# Nanobody replacements against a cupin type-2 domain-containing protein

The target is a cupin type-2 domain-containing protein.

Target sequence: MPGYSARPPAIPTLLVDDAVVRVTRWDFEPGAATGHHVHGMGYVVVTMTECEFLIEDATGEHRLKRPVGEVYRRDAGVEHNVINGGKKPMSFIEIEYK

Starting nanobody, numbered sequentially along the chain: QVQLVESGGGSVQAGGSLRLSCAASGNTFSNNPVGWFRQAPGKEREGVAALLPSSGLKYYADSVKGRFTVSLDNAKNTVYLQMNSLKPEDTALYYCAAMEAYFGFVTLEEGWYAYWGQGTQVTVSA

Modelled complex:
């Protein structure tokens, strides 16, 4: 059933958008999701809380827990639905490089 | 204010083709992610295709993949949906939609789209 989500929406807050980078804070209530999407830029994530991710992609569902302050990078073309699979609010900073 | 106007709808026999157009005010499609949606009678609106102008990234619903193509003409500030090998199941009111600028992804989730056209009817007879 692509094209809609039964979950609460993840909330983006634009922090920086200039010629070089775009920085967005993402806030997720428990069970909140971005919905299925495909990234147009490579990006870095910095967790601002402990994050219990539930990730849906072409290979299925993936659960992973990341501690606060963890940093990782993903390439352009990542296609997934990002869900807060935990019982607490989670947030992270996403830094997209142009 | 962003204004979107669809055109190109009509009636066609199964197996035929149509090209829908979506003209926008200003330079909307140079920056804003754009999507095509459709609503068949008695059904919920569903995403069909999406385009991220900044990267050229395109995304399609599984039901139309290989048959529909979304494209952009920057000079005309117009997005097209080329629909080939049409089926009766493609009968629907087709909407063009755009997000606020500054998003760097494509999605078929209608909740991300802020601006909507009035729709153009496509009818595919058996």
């Amino acid at each position: 059933m692509p094209g809609y989500s039964a979950r609460p929406p993840a909330i983006p807050t634009l922090l920086v958008d200039d010629a070089v980078v775009r920085v967005t804070r993402w806030d997720f209530e428990p069970g909140a999701a971005t919905g299925h999407h495909v990234h147009g830029m490579g990006y870095v994530v910095v967790t601002m809380t402990e994050c219990e991710f539930l990730i849906e992609d072409a290979t299925g569902e993936h659960r992973l827990k990341r501690p606060v302050g963890e940093v990782y990078r993903r390439d352009a073309g990542v296609e997934h639905n990002v869900i807060n699979g935990g019982k607490k609010p989670m947030s992270f900073i996403e830094i997209e490089y142009k | 204010q962003v204004q979107l106007v669809e055109s190109g709808g009509g009636s066609v026999q199964a197996g035929g083709s149509l090209r829908l157009s979506c003209a926008a005010s200003g330079n909307t499609f140079s920056n804003n992610p754009v999507g095509w949606f459709r609503q068949a009678p008695g059904k919920e609106r569903e995403g069909v295709a999406a385009l991220l102008p900044s990267s050229g990234l395109k995304y399609y619903a599984d039901s139309v993949k290989g048959r529909f193509t979304v494209s952009l003409d920057n000079a005309k500030n117009t997005v097209y949906l080329q629909m080939n090998s049409l089926k009766p199941e493609d009968t629907a009111l087709y909407y063009c939609a755009a997000m606020e600028a500054y998003f760097g992804f494509v999605t078929l989730e209608e909740g991300w789209y802020a601006y909507w056209g009035q729709g153009t009817q496509v009818t595919v007879s058996a």

All structures and binding effects here are computed, with a model scoring each interface, and none is measured.

## Step 1: E109L

The CDR3 replacement E109L is predicted to be beneficial, and the variant becomes the current lead. Glu109 rests against the target's Tyr4 and Gly35, and leucine keeps both contacts while adding His36. In CDR2, the binder's Ser55 and Leu57 also come to lie against target Gly40, with Ser55 hydrogen bonding to its backbone. A nonpolar side chain may suit position 109 because glutamate is costly to shield from water without a polar partner.

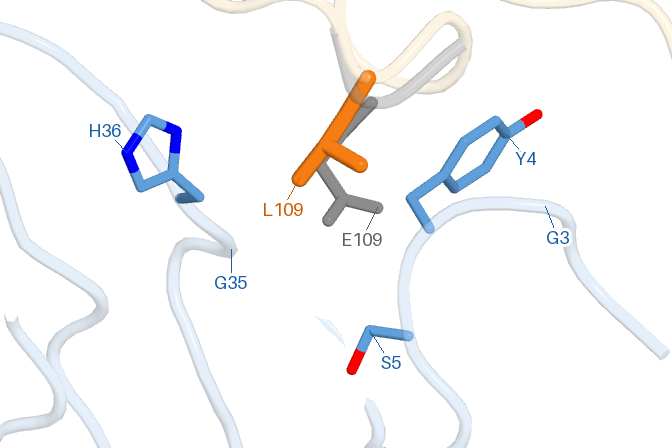
E109L near target Tyr4, Gly35 and His36, with the old side chain in gray, the new one in orange and target residues in blue. In every panel, a dashed line is a polar contact in that particular model; some don't hold up in repeat predictions, and the text doesn't count them.

## Step 2: V106Y

With V106Y in CDR3, predicted affinity falls sharply. In the current lead, Val106 forms a backbone-to-backbone hydrogen bond with the target's Val38. The tyrosine variant has no reliably modelled binding position, so its contacts cannot be read. Where two backbones run this close together, a large ring may be hard to accommodate.

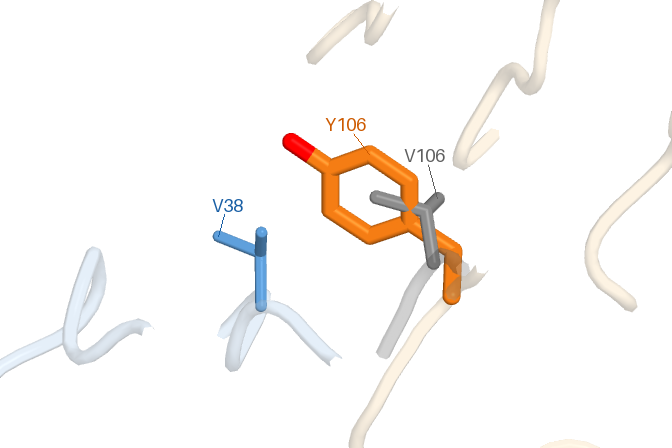
V106Y shown with target Val38.

## Step 3: F105M

F105M, also in CDR3, is inferior by the score. Phe105 lies against the target's Trp26 and His37, whereas methionine reaches only His37. The binder's Ser55 and Leu57 lose their contacts with target Gly40 too. Methionine is hydrophobic, but its flexible chain is probably a poor substitute for a flat ring among these aromatic neighbours.

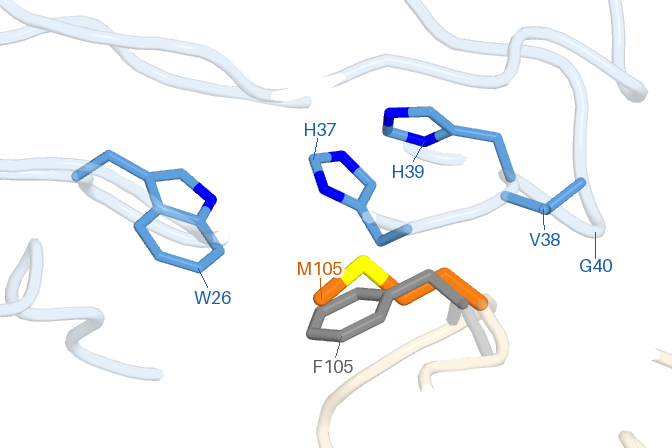
F105M beside target Trp26 and His37.

## Step 4: F103D

The F103D variant is expected to be a much weaker binder. Phe103 in CDR3 sits against the target's Pro12, and its backbone hydrogen bonds to target Arg22. With aspartate, the model cannot place the nanobody with confidence. Exchanging a ring that covers nonpolar surface for a short, charged group is a plausible cause.

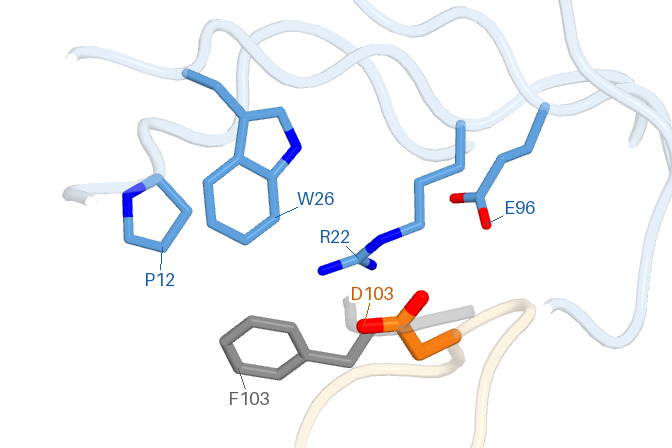
F103D with target Pro12, Arg22, Trp26 and Glu96.

## Step 5: L57N

Computed binding goes down steeply with L57N. In the current lead, this CDR2 leucine covers the target's Val38 and Gly40, while the asparagine variant yields no dependable arrangement of the complex. The two side chains have similar branching, which suggests that the polar amide is the problem next to a hydrophobic valine.

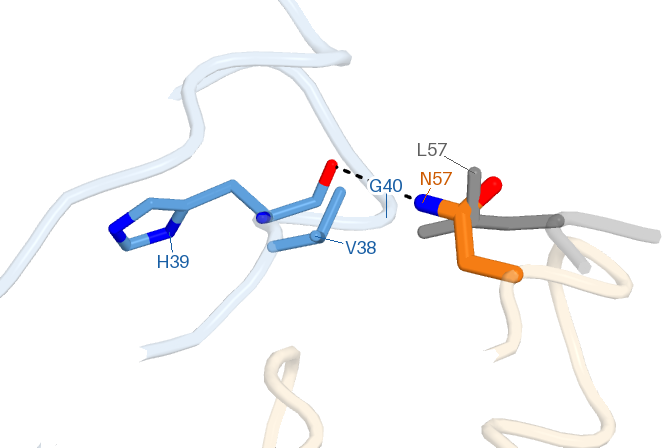
L57N near target Val38, His39 and Gly40.

## Step 6: F105W

F105W is far superior by the score and is carried forward with E109L as the current lead. Tryptophan keeps the phenylalanine's contacts with target Trp26 and His37 and extends to His39. Nearby, the binder's Phe103 trades target Pro12 for Trp26. The broader indole ring appears to fill this aromatic site more completely, which fits the poorer result with methionine.

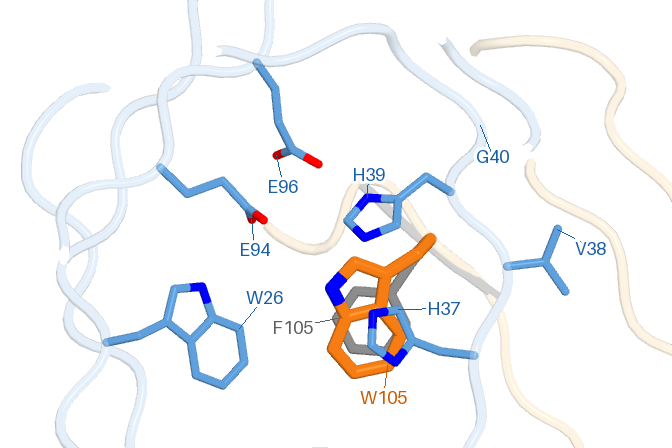
F105W among target Trp26, His37 and His39.

## Step 7: L57V

Predicted affinity falls with L57V. Valine touches the same target residues as leucine, Val38 and Gly40, and the binder's Leu109 picks up target Gly3. The contacts alone therefore do not explain the decline. A shorter side chain that branches next to the backbone may cover the same patch less snugly.

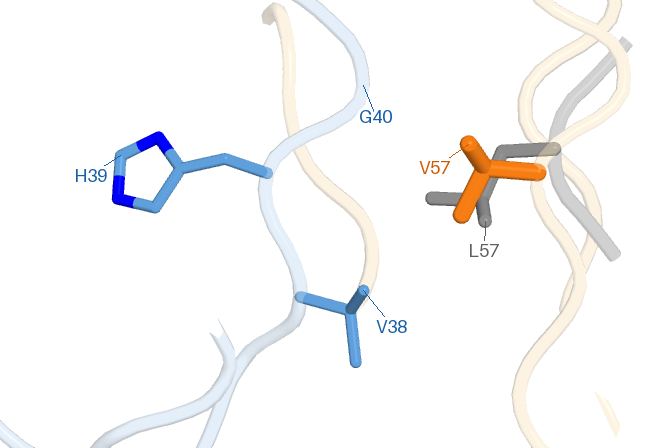
L57V beside target Val38 and Gly40.

## Step 8: S55T

S55T in CDR2 is predicted to be neutral, so the current lead keeps serine. Ser55 leans on the target's Gly40, whereas threonine leans on the adjacent Met41, and the binder's Leu109 again reaches target Gly3. Both side chains are small and carry a hydroxyl, and exchanging one contact for another seems to bring no net benefit.

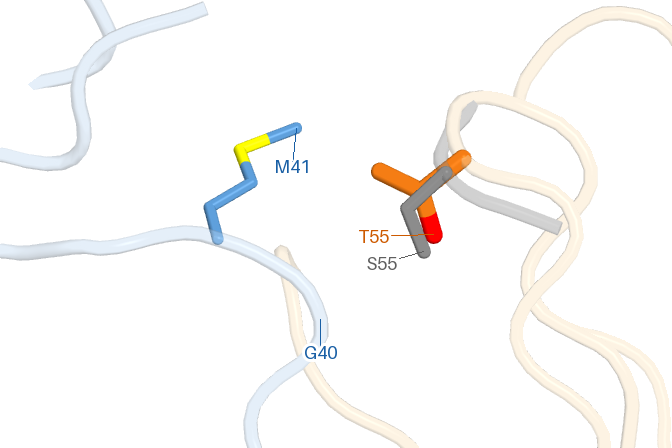
S55T next to target Gly40 and Met41.

## Step 9: L109W

L109W is predicted to be strongly deleterious. In the current lead, Leu109 touches only the target's Gly35, while tryptophan spreads over Gly3, Tyr4 and Ser5 as well. The wider contact does not account for the result. The added residues lie near the start of the target chain, which may be too mobile to reward a bulky ring.

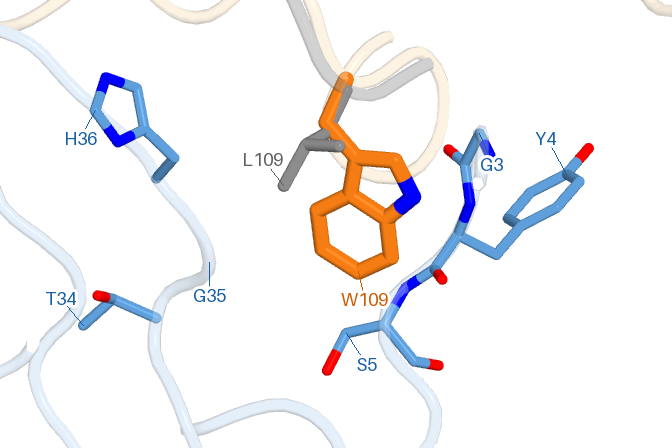
L109W with target Gly3, Tyr4, Ser5 and Gly35.

## Step 10: W105D

W105D makes computed binding go down markedly. Aspartate keeps target His37 and touches Val38, but gives up the tryptophan's contacts with Trp26 and His39. It also brings a negative charge close to the target's Glu96. Elsewhere, the binder's Val106 and Trp112 gain contacts with target Val38 and His37, respectively, while Ser55 leaves target Gly40 and Trp112 leaves Pro12. Lost aromatic packing and charge repulsion probably both contribute.

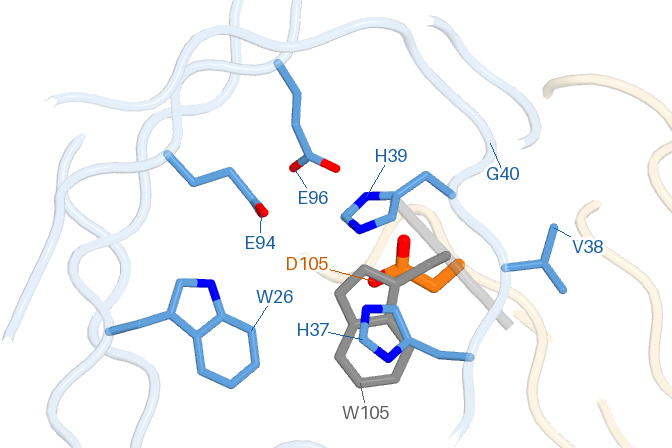
W105D near target Trp26, His37, His39 and Glu96.

## Step 11: Y102W

Predicted affinity is essentially unchanged by Y102W in CDR3, and the replacement is not kept. Tyr102 lies against the target's Leu14 and hydrogen bonds to Arg22 through its backbone. Tryptophan preserves both interactions and adds packing against target Pro12 and Arg22. Since the extra surface earns nothing, ring packing at this position seems to matter little.

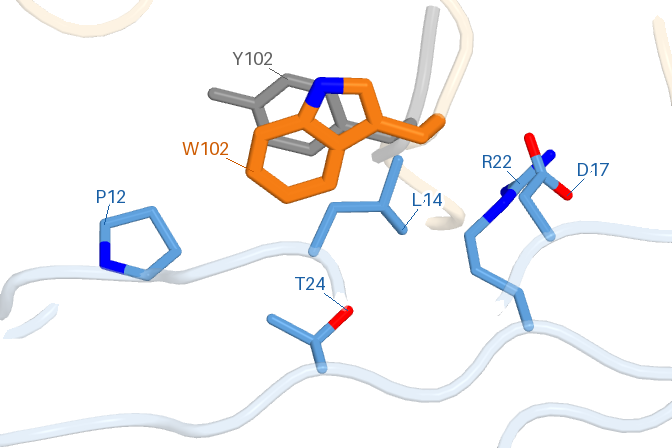
Y102W beside target Pro12, Leu14 and Arg22.

## Step 12: Y102R

The Y102R variant is expected to be a stronger binder, and it joins E109L and F105W in the current lead. Arginine only grazes the target's Asp17 and Arg22. The tyrosine's contact with target Leu14 disappears, as do the backbone hydrogen bonds from binder positions 101, 102 and 103 to target Arg22.

In exchange, the binder's Phe103 regains target Pro12, and its Gly104 forms a backbone-to-backbone hydrogen bond with target Met41. The benefit may come from this resettling of CDR3. Attraction to the target's Asp17 is possible, but no steady salt bridge is modelled.

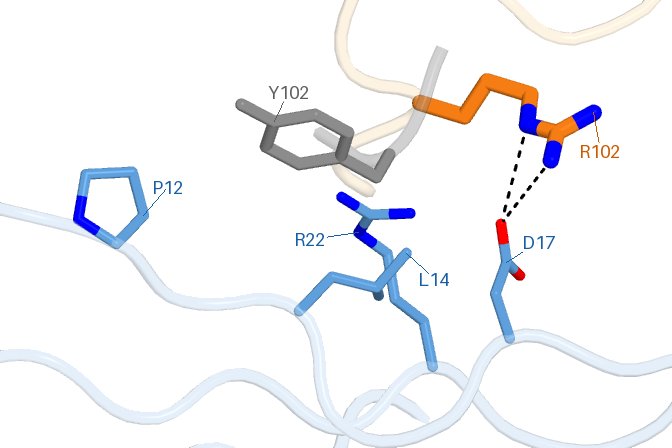
Y102R with target Leu14, Asp17 and Arg22.

## Step 13: S54P

S54P in CDR2 is far inferior by the score. Ser54 just brushes the target's Met41, and proline makes no lasting contact. The binder's neighbouring Ser55 stops packing against target Gly40, although Arg102 gains a backbone hydrogen bond to target Arg22. Because serine contributes so little directly, the likely cause is loop shape: proline restricts the backbone, lacks an amide hydrogen and here follows another proline.

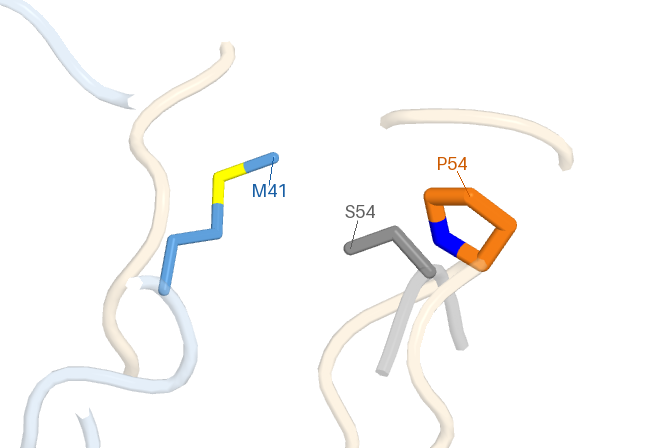
S54P shown with target Met41.

## Step 14: V106L

Predicted affinity falls a long way with V106L. The backbone hydrogen bond to the target's Val38 survives, but the binder's Ser55 and Leu57 come away from target Gly40, and its Phe103 from target Trp26. Binder Ala101 and Arg102 form backbone hydrogen bonds to target Arg22, and Arg102 reaches Leu14, without making up the loss. Taken with the tyrosine result, this suggests that position 106 needs the compact shape of valine to keep both loops seated.

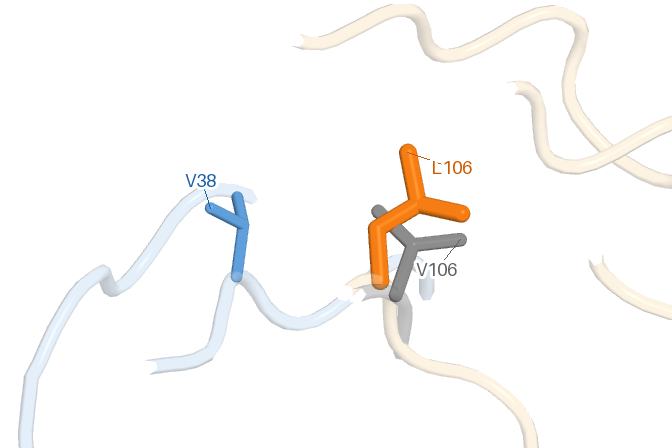
V106L next to target Val38.

## Step 15: L57I

L57I is expected to give a much weaker binder. Isoleucine holds on to target Val38 but misses Gly40. In CDR3, Phe103 loses target Trp26, and Gly104 loses its hydrogen bonds to target Met41 and Glu96, while Ala101 and Arg102 make the same new contacts as in the previous step. Isoleucine and leucine are isomers, so shape is the likely cause. Together, asparagine, valine and isoleucine point to a need for both the nonpolar character and the geometry of leucine.

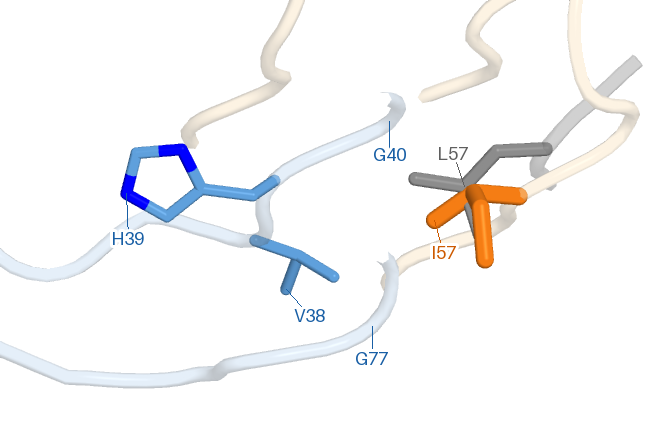
L57I near target Val38 and Gly40.

## Step 16: Y59N

Computed binding goes down substantially with Y59N in CDR2. Tyr59 lies against the target's Val38 and Glu79 and hydrogen bonds to Glu79. Asparagine retains only the Val38 contact. Its amide can donate hydrogen bonds, but it is probably too short to reach the glutamate as the tyrosine hydroxyl does.

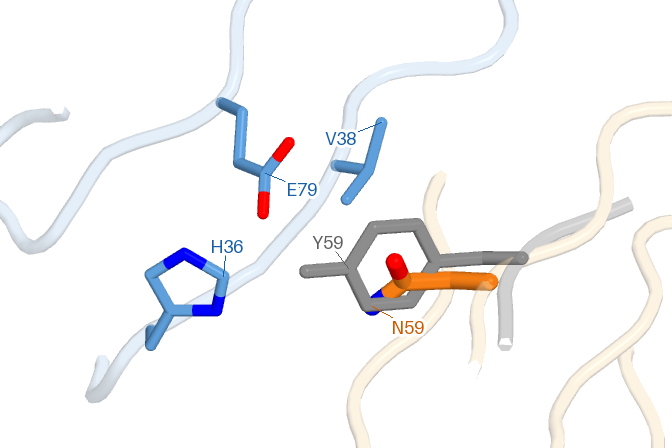
Y59N with target His36, Val38 and Glu79.

## Step 17: S54N

S54N scores about level with the current lead, which keeps its serine. Asparagine turns a glancing contact with the target's Met41 into a fuller one, with no predicted benefit. Set beside the proline result, this suggests that position 54 matters more for the backbone shape it permits than for what its side chain touches.

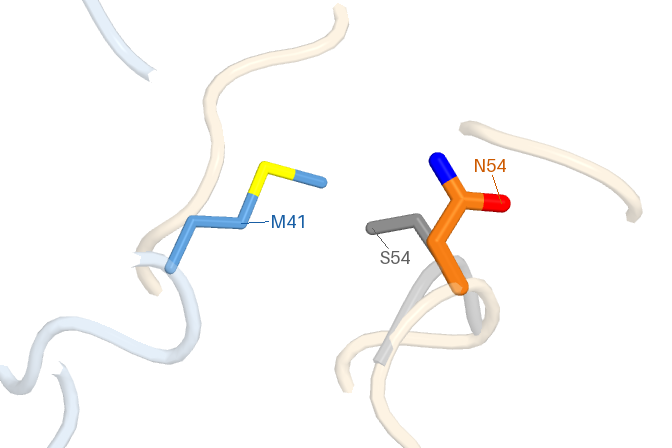
S54N beside target Met41.

## Step 18: G104A

G104A in CDR3 is predicted to be highly deleterious. Gly104 hydrogen bonds to the backbones of target Gly40 and Met41 and, also through its own backbone, to Glu96. Alanine keeps only the Gly40 bond and packs against Met41 instead. The binder's Ser55 and Leu57 lose target Gly40, its Phe103 loses target Trp26, and Ala101 and Arg102 again bond to target Arg22, with Arg102 touching Leu14. Even a methyl group seems to prevent the close approach or backbone conformation that glycine allows.

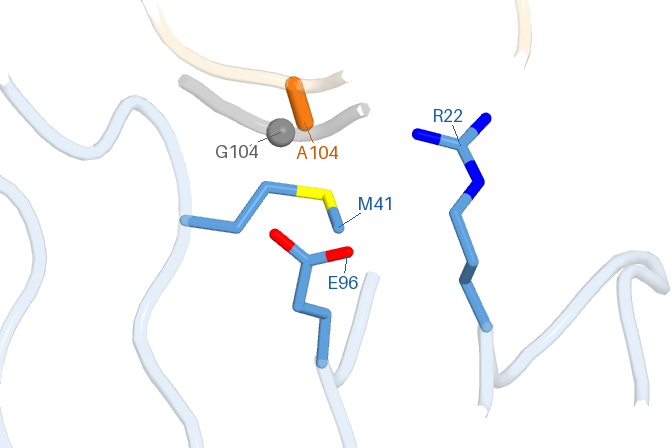
G104A with target Arg22, Met41 and Glu96.

## Step 19: L52I

With L52I in CDR2, predicted affinity falls, and the current lead stands. Leu52 rests firmly against the target's Gly40, whereas isoleucine only skims Val38 and Gly40. As at position 57, moving the branch closer to the backbone appears to loosen the fit against this part of the target.

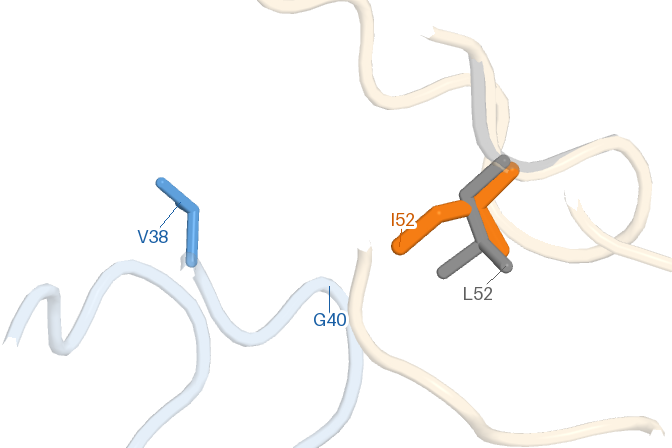
L52I near target Val38 and Gly40.

## The final design

The best design overall is Y102R+F105W+E109L. It is far superior to the starting nanobody by the score, and its interface is modelled with confidence.

Final sequence: QVQLVESGGGSVQAGGSLRLSCAASGNTFSNNPVGWFRQAPGKEREGVAALLPSSGLKYYADSVKGRFTVSLDNAKNTVYLQMNSLKPEDTALYYCAAMEARFGWVTLLEGWYAYWGQGTQVTVSA

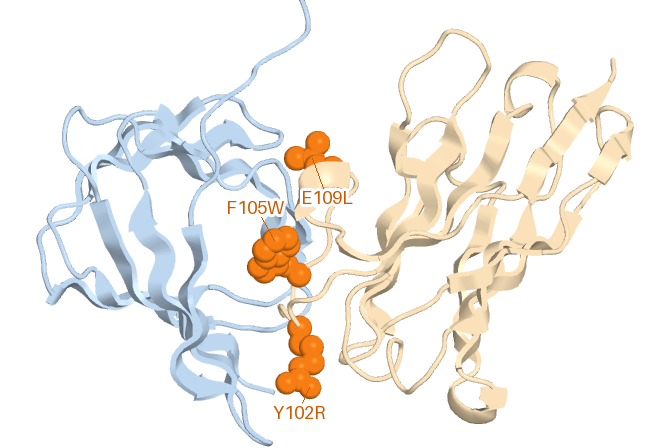
The whole final complex, with the target in pale blue, the binder in pale orange and the side chains that differ from the start as orange spheres.

## What this target wants from a binder

The predictions favor a CDR3 whose backbone follows the target from Thr34 to Met41. Binder Gly104 bonds to target Gly40, Met41 and Glu96, and binder Val106 to target Val38, and neither position tolerates the larger side chains tried. The binder's Thr107 and Trp112 add hydrogen bonds to the backbones of target His36 and Thr34, respectively, though neither was varied.

Aromatic side chains are favored around the target's Trp26. Binder position 105 does best with tryptophan, which also meets target His37 and His39, while binder Phe103 and Trp112 cover target Pro12 and Trp26. In CDR2, the predictions prefer leucine at 52 and 57, against target Gly40 and, for 57, Val38. Tyrosine at 59 supplies the reach to target Glu79.

At the margins, binder position 109 favors leucine over glutamate or tryptophan, and position 102 favors arginine over the rings tried, despite little direct contact. Position 54 accepts serine or asparagine, and position 55 serine or threonine.

The predictions argue against aspartate at 103 or 105, methionine at 105, proline at 54, asparagine at 57 or 59, and early-branching substitutes for the CDR2 leucines. Extra contacts with the target's first few residues or with Arg22 bring no evident reward. What the predictions favor is a close fit along target His37 to Met41, with the aromatic cluster around Trp26 intact.